# Replacements in a minibinder against a KTSC domain-containing protein

The target, a KTSC domain-containing protein: MNMIPVTSSNVASIGYQNGVIEVHFHNGYAYQYTGTSEVLFNEFLNASSKGKFVHQRLKDRFPTYRIR

The starting design, an 85-residue minibinder: MLKKKKAAGAKGKPKTKEEAENYYFILLNVIADEYGGKGFYKKQQEYEAEILKIVKTLPLDEAVEELKKLIKKAKKDAKKAKAAA

The predicted pose of the binder on its target:
Amino acid sequence: MNMIPVTSSNVASIGYQNGVIEVHFHNGYAYQYTGTSEVLFNEFLNASSKGKFVHQRLKDRFPTYRIR
Amino acid sequence: MLKKKKAAGAKGKPKTKEEAENYYFILLNVIADEYGGKGFYKKQQEYEAEILKIVKTLPLDEAVEELKKLIKKAKKDAKKAKAAA
């Protein structure tokens, strides 16, 4: 998965591949949201607040996994 | 390849104590990003320790209730820390 660095207080990078959005935090933790789309990921990339986007669009809407 | 640990299904409700731990760890990190300032990171570590204690010591239904209260408090603290910065 190709991770794209972002400017955020706690999110370090985000990535997308095959319906999976992956989020890496500055503290080393990483999570995946499955059943997503590239369109949704592009909205995430363009969001002014990554944390707010996760809360509003990803949380409780997609199966969620911790990977680190 | 690291083995992933389920945090929640599509409905967002954790079904085990391990899922609850991972779900509320994610939520705390999101709160830190959305509201947290520089000073909140120390408090975040304290909340992470509380999440582990709650999950370890309480049955699932009781743990989730305490975790919901903890998250509400963490969000308030994050907002206060950001406003004070």

The site on the target includes aromatic strand residues (F25, Y29, Y31, Y33), a helix carrying G51, K52, V54 and H55, and a strand running from T64 to I67. Target loops add the polar S8, S9, N10 and N27 and the charged K59 and D60.

All structures and binding outcomes here are computed predictions, not measurements. Each mutant is built on and compared with the best design so far, called the reference. The first reference is the starting design, which cannot be placed reliably on the target.

## 1. A32G and Y41K

The A32G, Y41K mutant shows a predicted loss in affinity. Glycine tends to loosen a helix, here the binder's first, and lysine trades an aromatic ring for a charge in helix 2. Neither design docks convincingly, so contacts cannot explain the loss. Both replacements are dropped.

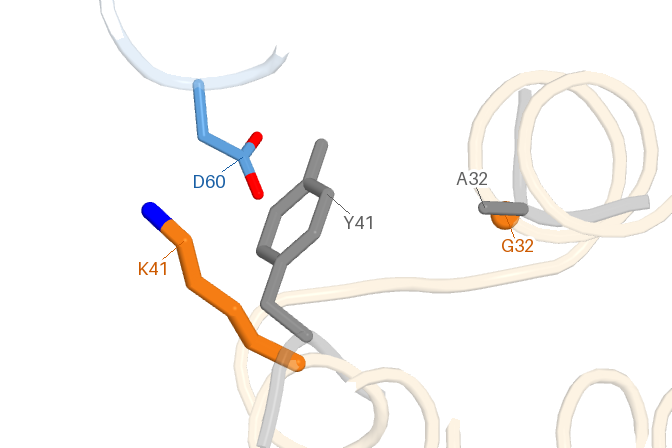
Y41K and A32G with target D60, the old binder laid onto the new pose; old side chains are gray, new ones orange and target residues blue. Throughout, dashed lines are the polar contacts of just the one model drawn; the text follows the consensus of the predictions, so the two can differ.

## 2. I26L and E34M

Predicted binding after I26L and E34M is better than that of the reference. The binder now takes a defined position, with both of these helix 1 residues in the interface. Its L26 rests against target F25 and Y31, and its backbone hydrogen-bonds to that tyrosine. Binder M34 lies along target G51, K52 and H55.

Two nonpolar anchors plausibly seat the helix, although their contributions cannot be separated here. This mutant becomes the reference.

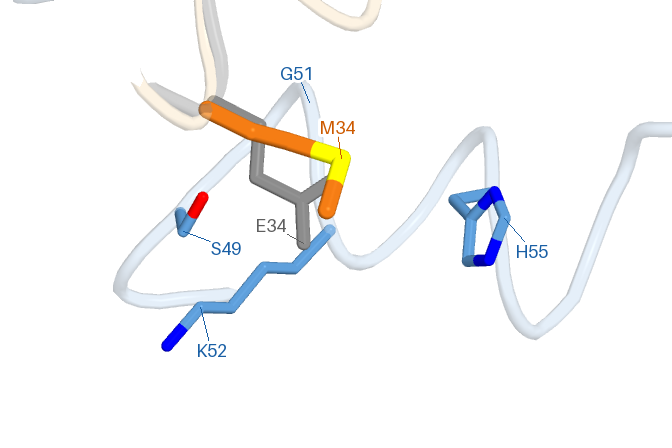
E34M with target S49, G51, K52 and H55.

## 3. L27E, N29V and G36Y

In modelled binding, the L27E, N29V, G36Y mutant is essentially unchanged. In helix 1, E27 keeps the leucine's contact with target K59 and adds a salt bridge. Binder V29 still touches target F25 and Y29 but lacks the asparagine's hydrogen bond to target N27. Binder G36 grazes target S9, whereas Y36 finds no lasting partner.

Elsewhere, the backbone of binder A32 bonds to target N10, and binder Y41 meets target N27. Gains and losses may cancel, and the reference stays.

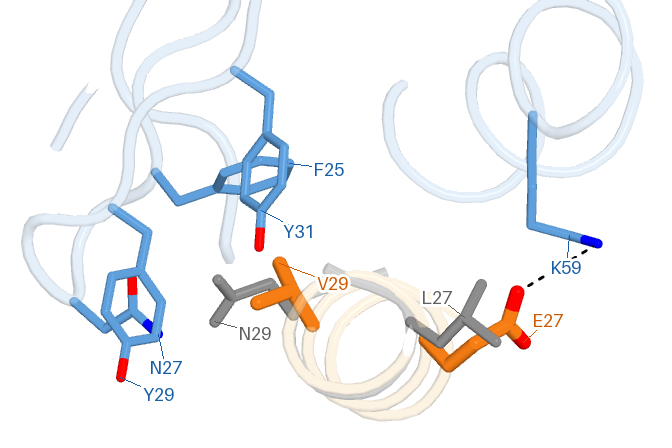
N29V and L27E with target F25, N27, Y29 and K59.

## 4. G9L

G9L is predicted to impair binding severely. Binder G9 sits in a loop and only brushes target F62 and P63, yet with leucine there the binder has no reliable placement. The loop may need a backbone shape that glycine allows, or may lack room for a side chain. Glycine is retained.

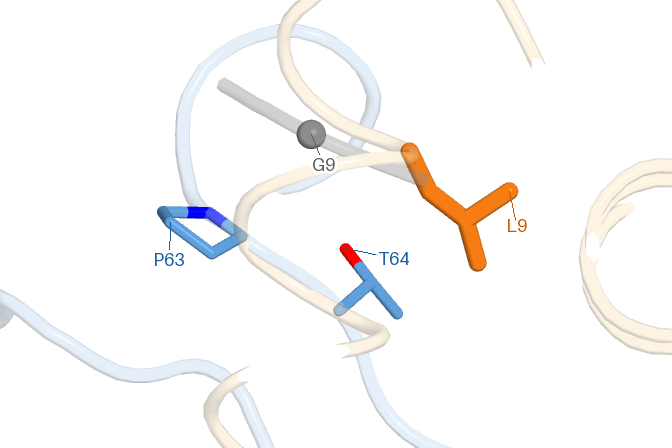
G9L with target P63 and T64, the mutant laid onto the earlier design's pose.

## 5. F25I and V30I

With F25I and V30I in place, predicted binding rises. In helix 1, the binder's F25 only skims target Y29, Y31 and R66, while the smaller I25 settles against target Y29. Binder I30 covers target G51 and V54 as valine does, with one more carbon.

Binder D33 shifts a backbone hydrogen bond from target S9 to N10, and binder Q44 also bonds to target N10. A closer aliphatic fit may help these polar groups line up. Both replacements are carried forward.

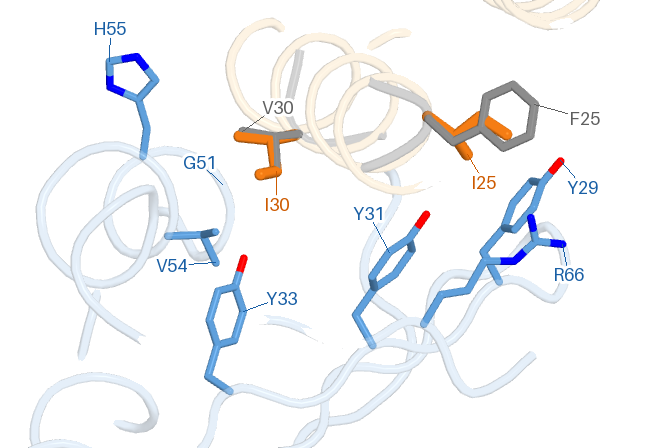
V30I and F25I with target Y29, Y31, G51, V54 and R66.

## 6. K6A and M34E

The K6A, M34E mutant shows a large computed loss in affinity. In the reference, binder loop residue K6 leans on target Y65, and binder M34 covers target G51, K52 and H55. The mutant no longer docks with any certainty.

Position 34 returns to the glutamate of the starting design, which also docks poorly. This suggests that a carboxylate is costly to bury there, even beside a lysine, though this mutant alone cannot clear K6A. The reference stands.

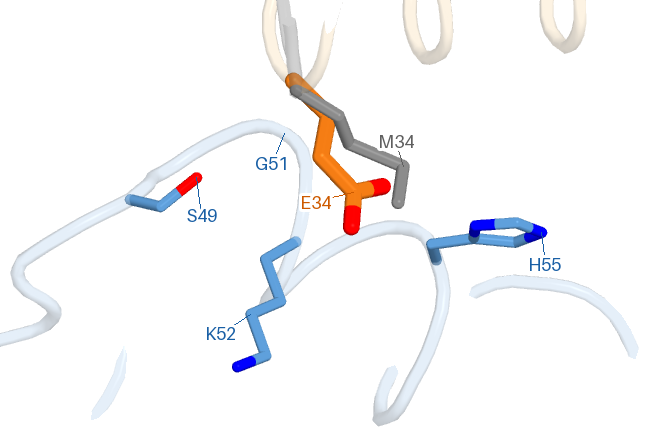
M34E with target S49, G51, K52 and H55.

## 7. A10T, L26D and D33L

After A10T, L26D and D33L, expected binding is far worse than that of the reference, and no dependable complex emerges. In the reference, binder loop residue A10 pairs its backbone with target R61 and touches target P63, while binder L26 sits on target F25 and Y31. Binder D33 hydrogen-bonds to the target's S8 and S9 side chains and to the target backbone at S9, N10, V11 and G51.

A leucine side chain cannot make those bonds, and aspartate at 26 would put a charge against aromatic rings. Either could be enough, and threonine may also disturb the loop. None is kept.

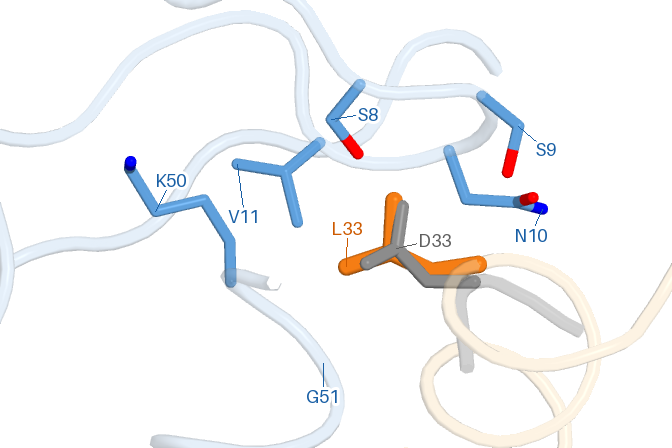
D33L with target S8, S9, N10, V11 and G51, the mutant laid onto the earlier design's pose.

## 8. K6A and L60V

The K6A, L60V mutant is improved in predicted binding. Binder A6 gives up the lysine's contact with target Y65 and forms a backbone-to-backbone hydrogen bond with target R66. The loop shifts, so that binder K5 takes over target Y65 and I67 from binder K4, which also loses its bond to target Q32. Binder K3 comes near the like charge of target R68.

Position 60, in helix 3, has no lasting target contact either way, so backbone pairing is the likelier but unproven cause. Both replacements enter the reference. Since K6A is tolerated here, M34E looks more responsible for the loss in mutant 6.

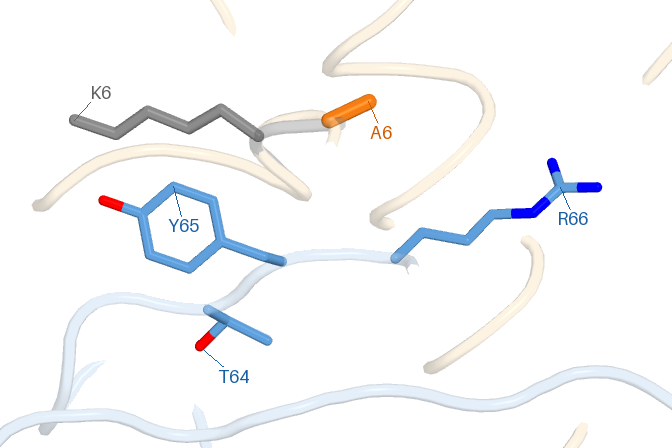
K6A with target T64, Y65 and R66.

## 9. G39A

G39A brings a predicted improvement against the target. Neither residue at this helix 2 position makes a stable target contact, so the effect appears indirect. Binder Y41 now rests on target S9, and binder K3 leaves target R68, while a backbone bond from binder A32 to target N10 disappears. Alanine favors helices more than glycine does and may steady this one. It is carried forward.

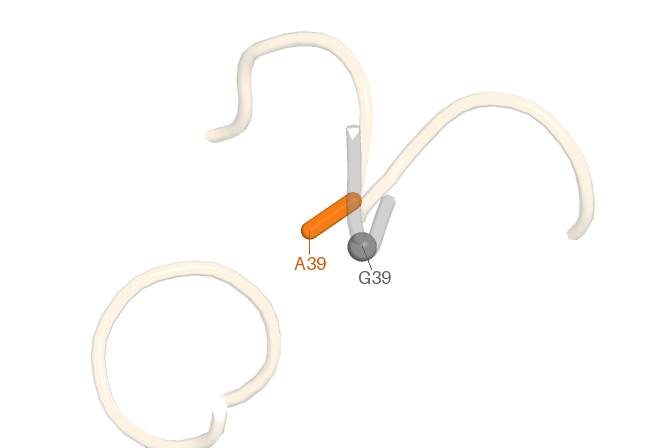
G39A, with no target residue close enough to be drawn.

## 10. A7Y, L27D and K53R

With A7Y, L27D and K53R in place, modelled binding rises. In the binder's loop, Y7 lies against target Y65, replacing the alanine's contact and backbone bond with target T64. In helix 1, D27 forms a salt bridge with target K59, which leucine merely leans on. Binder position 53, in helix 2, stays out of the interface.

Aromatic contact and charge pairing could both help, although a similar salt bridge comes with no net gain in mutant 3. All three join the reference.

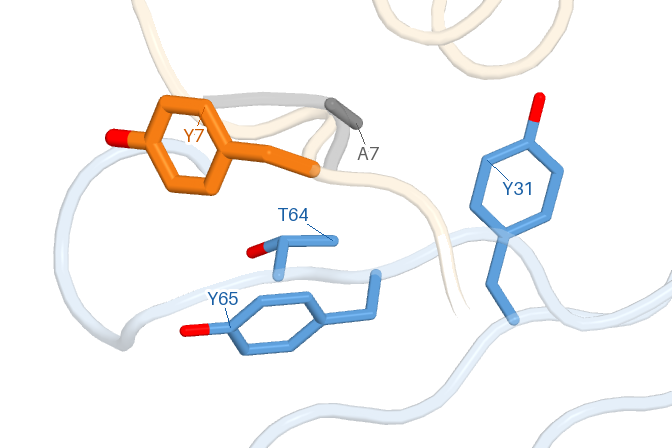
A7Y with target Y31, T64 and Y65.

## 11. L26Y

The L26Y mutant shows a large predicted loss in affinity. Binder Y26 keeps the contact and backbone bond with target Y31 but leaves target F25. It reaches target Y33, V54 and K59, hydrogen-bonding to the first. Binder Y23 gains a bond to target K59 but no longer rests on target D60, which also loses its bond to the backbone of binder K11.

New contacts need not mean a better fit: the ring probably takes too much room and displaces its neighbors. Leucine stays.

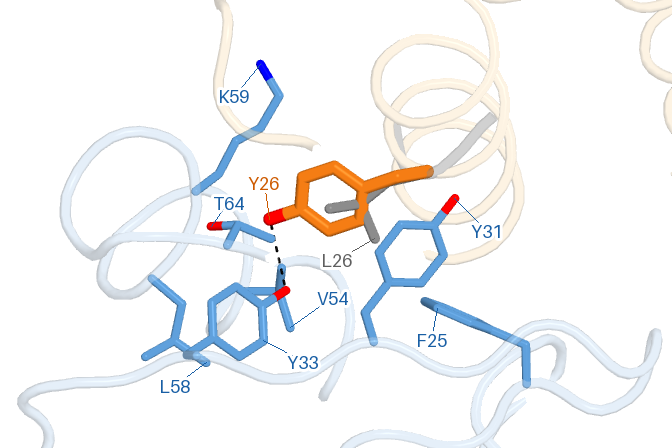
L26Y with target F25, Y31, Y33, V54 and K59.

## 12. A8L, L26F and D27T

Computed binding after A8L, L26F and D27T is far worse than that of the reference. Binder L8 keeps the alanine's loop contacts and adds target R66. Binder F26 extends beyond target F25 and Y31 to Y33 and V54, but loses its backbone bond to target Y31. Binder T27 touches target K59 without a salt bridge.

Among other shifts, the salt bridge from binder E21 to target R66 breaks. The result fits crowding by a ring at position 26, though the lost charge pairs may matter too. The mutant is set aside.

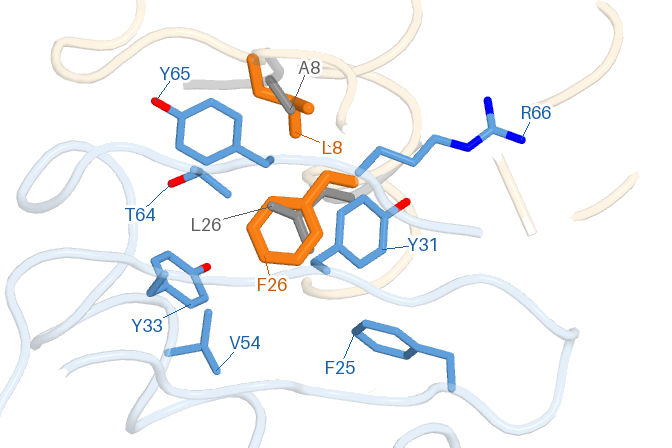
A8L and L26F with target F25, Y31, Y33, V54, T64, Y65 and R66.

## 13. N22W and I30V

The N22W, I30V mutant is strongly impaired in predicted binding. In helix 1, W22 still lies against target R66 but lacks the asparagine's hydrogen bond to it. Binder V30 keeps target V54 and gains H55, while losing target F25 and G51.

The binder's loop also loses its backbone bonds from A6 and A8 to target R66 and T64. Valine at 30 permits docking in mutant 2, so the bulky tryptophan may be what lifts the loop. Neither replacement is kept.

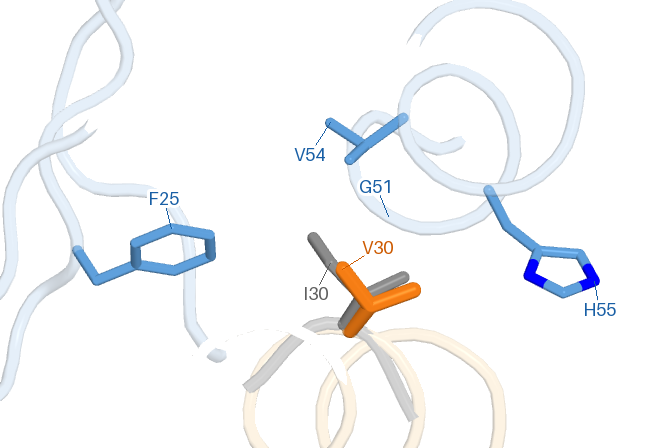
I30V with target F25, G51, V54 and H55.

## 14. I30M and Y41V

I30M with Y41V is expected to impair binding. Binder M30 reaches target F25 and V54 but misses G51, which isoleucine covers. In helix 2, Y41 rests on target S9 and bonds to its backbone, and the short V41 does neither. Both losses could loosen the hold on this end of the site. The reference is unchanged.

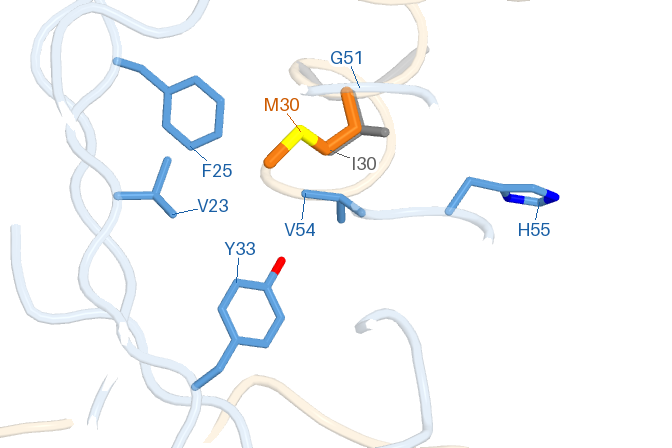
I30M with target F25, G51 and V54.

## 15. K3R, N22H and M34L

With K3R, N22H and M34L in place, predicted binding falls sharply. Binder loop residue R3 reaches target I67, where lysine has no regular partner. Binder H22 keeps a hydrogen bond to target R66 but loses the backbone bond to target Y31. Binder L34 touches target G51 and K52 but no longer H55.

Branched leucine may lack methionine's reach, and a ring may fit poorly at 22, but the two effects are not separated. All three are dropped.

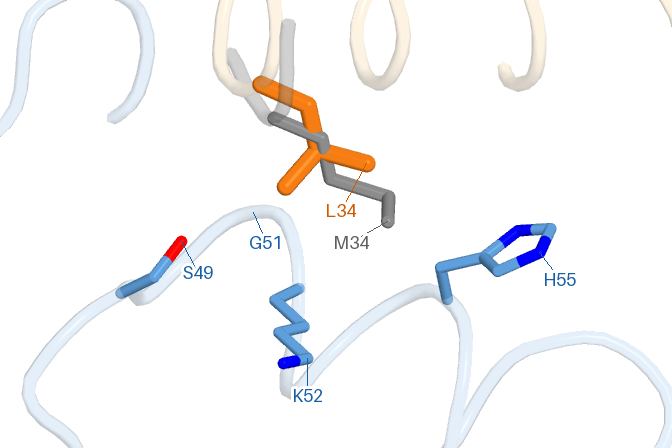
M34L with target S49, G51, K52 and H55.

## 16. A8L and N22Y

The A8L, N22Y mutant shows a modelled loss in affinity. Binder L8 again adds target R66 to its contacts, while binder Y22 touches that arginine without the asparagine's hydrogen bond. Farther along, binder I30 slips off target F25 and G51. Two larger side chains around one arginine may nudge helix 1 out of place. The reference stands.

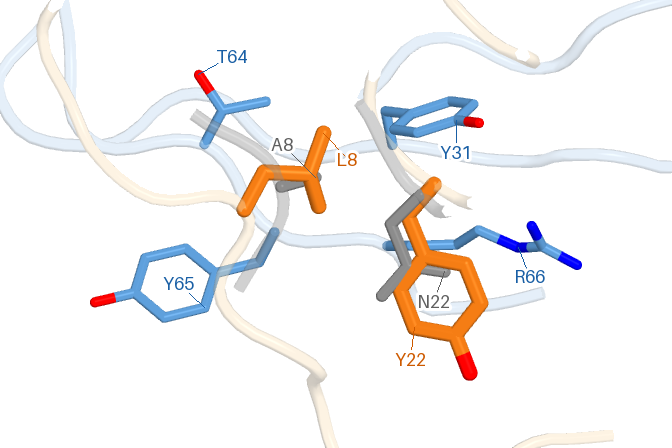
A8L and N22Y with target Y31, T64, Y65 and R66.

## 17. K5N and K11R

Predicted binding after K5N and K11R is on par with that of the reference. In the binder's loop, N5 loses the lysine's contact with target Y65. Binder R11 stays against target D60, exchanging a backbone hydrogen bond for a salt bridge, while binder Y23 stops leaning on that aspartate. The new charge pair may offset the losses. Neither replacement is adopted.

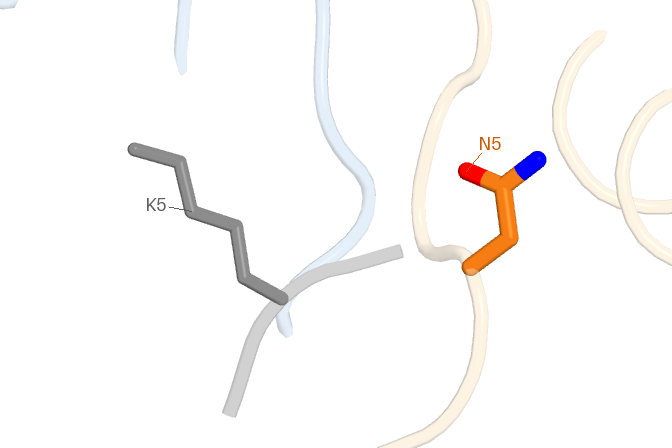
K5N, the old binder laid onto the new pose, with no target residue close enough to be drawn.

## The best design and what the target favors

The best design is mutant 10, which is predicted to bind far better than the start. It carries K6A, A7Y, F25I, I26L, L27D, V30I, E34M, G39A, K53R and L60V.

Its sequence: MLKKKAYAGAKGKPKTKEEAENYYILDLNIIADMYGGKAFYKKQQEYEAEILRIVKTLPVDEAVEELKKLIKKAKKDAKKAKAAA

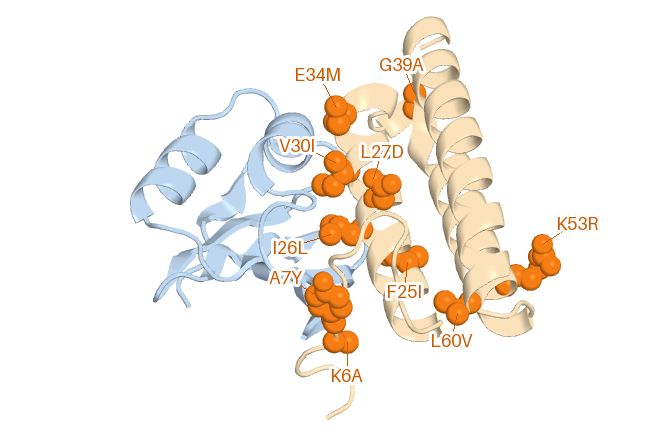
The whole final complex, with the target pale blue, the binder pale orange and side chains that differ from the start as orange spheres.

The predictions favor a binder helix with a closely fitted, nonaromatic hydrophobic face: I25 on target Y29, L26 on target F25 and Y31, I30 on target F25, G51 and V54, and M34 reaching across target G51, K52 and H55.

Around that face, they favor matched polar groups. Binder D33 hydrogen-bonds into the target's S8 to N10 loop, supported by binder Y41 and Q44, with alanine preferred over glycine at nearby position 39. Binder E21 and N22 engage target R66, and binder D27 pairs with target K59. In the binder's loop, A6 and A8 bond through their backbones to the target's T64 to R66 strand, and Y7 meets target Y65.

The clearest things to avoid are tyrosine at binder position 26 and leucine in place of G9, each tested alone. On the weaker evidence of combined replacements, the predictions also disfavor acidic residues at 26 or 34, rings at 22, phenylalanine at 26, leucine at 8, 33 or 34, valine or methionine at 30, and valine at 41.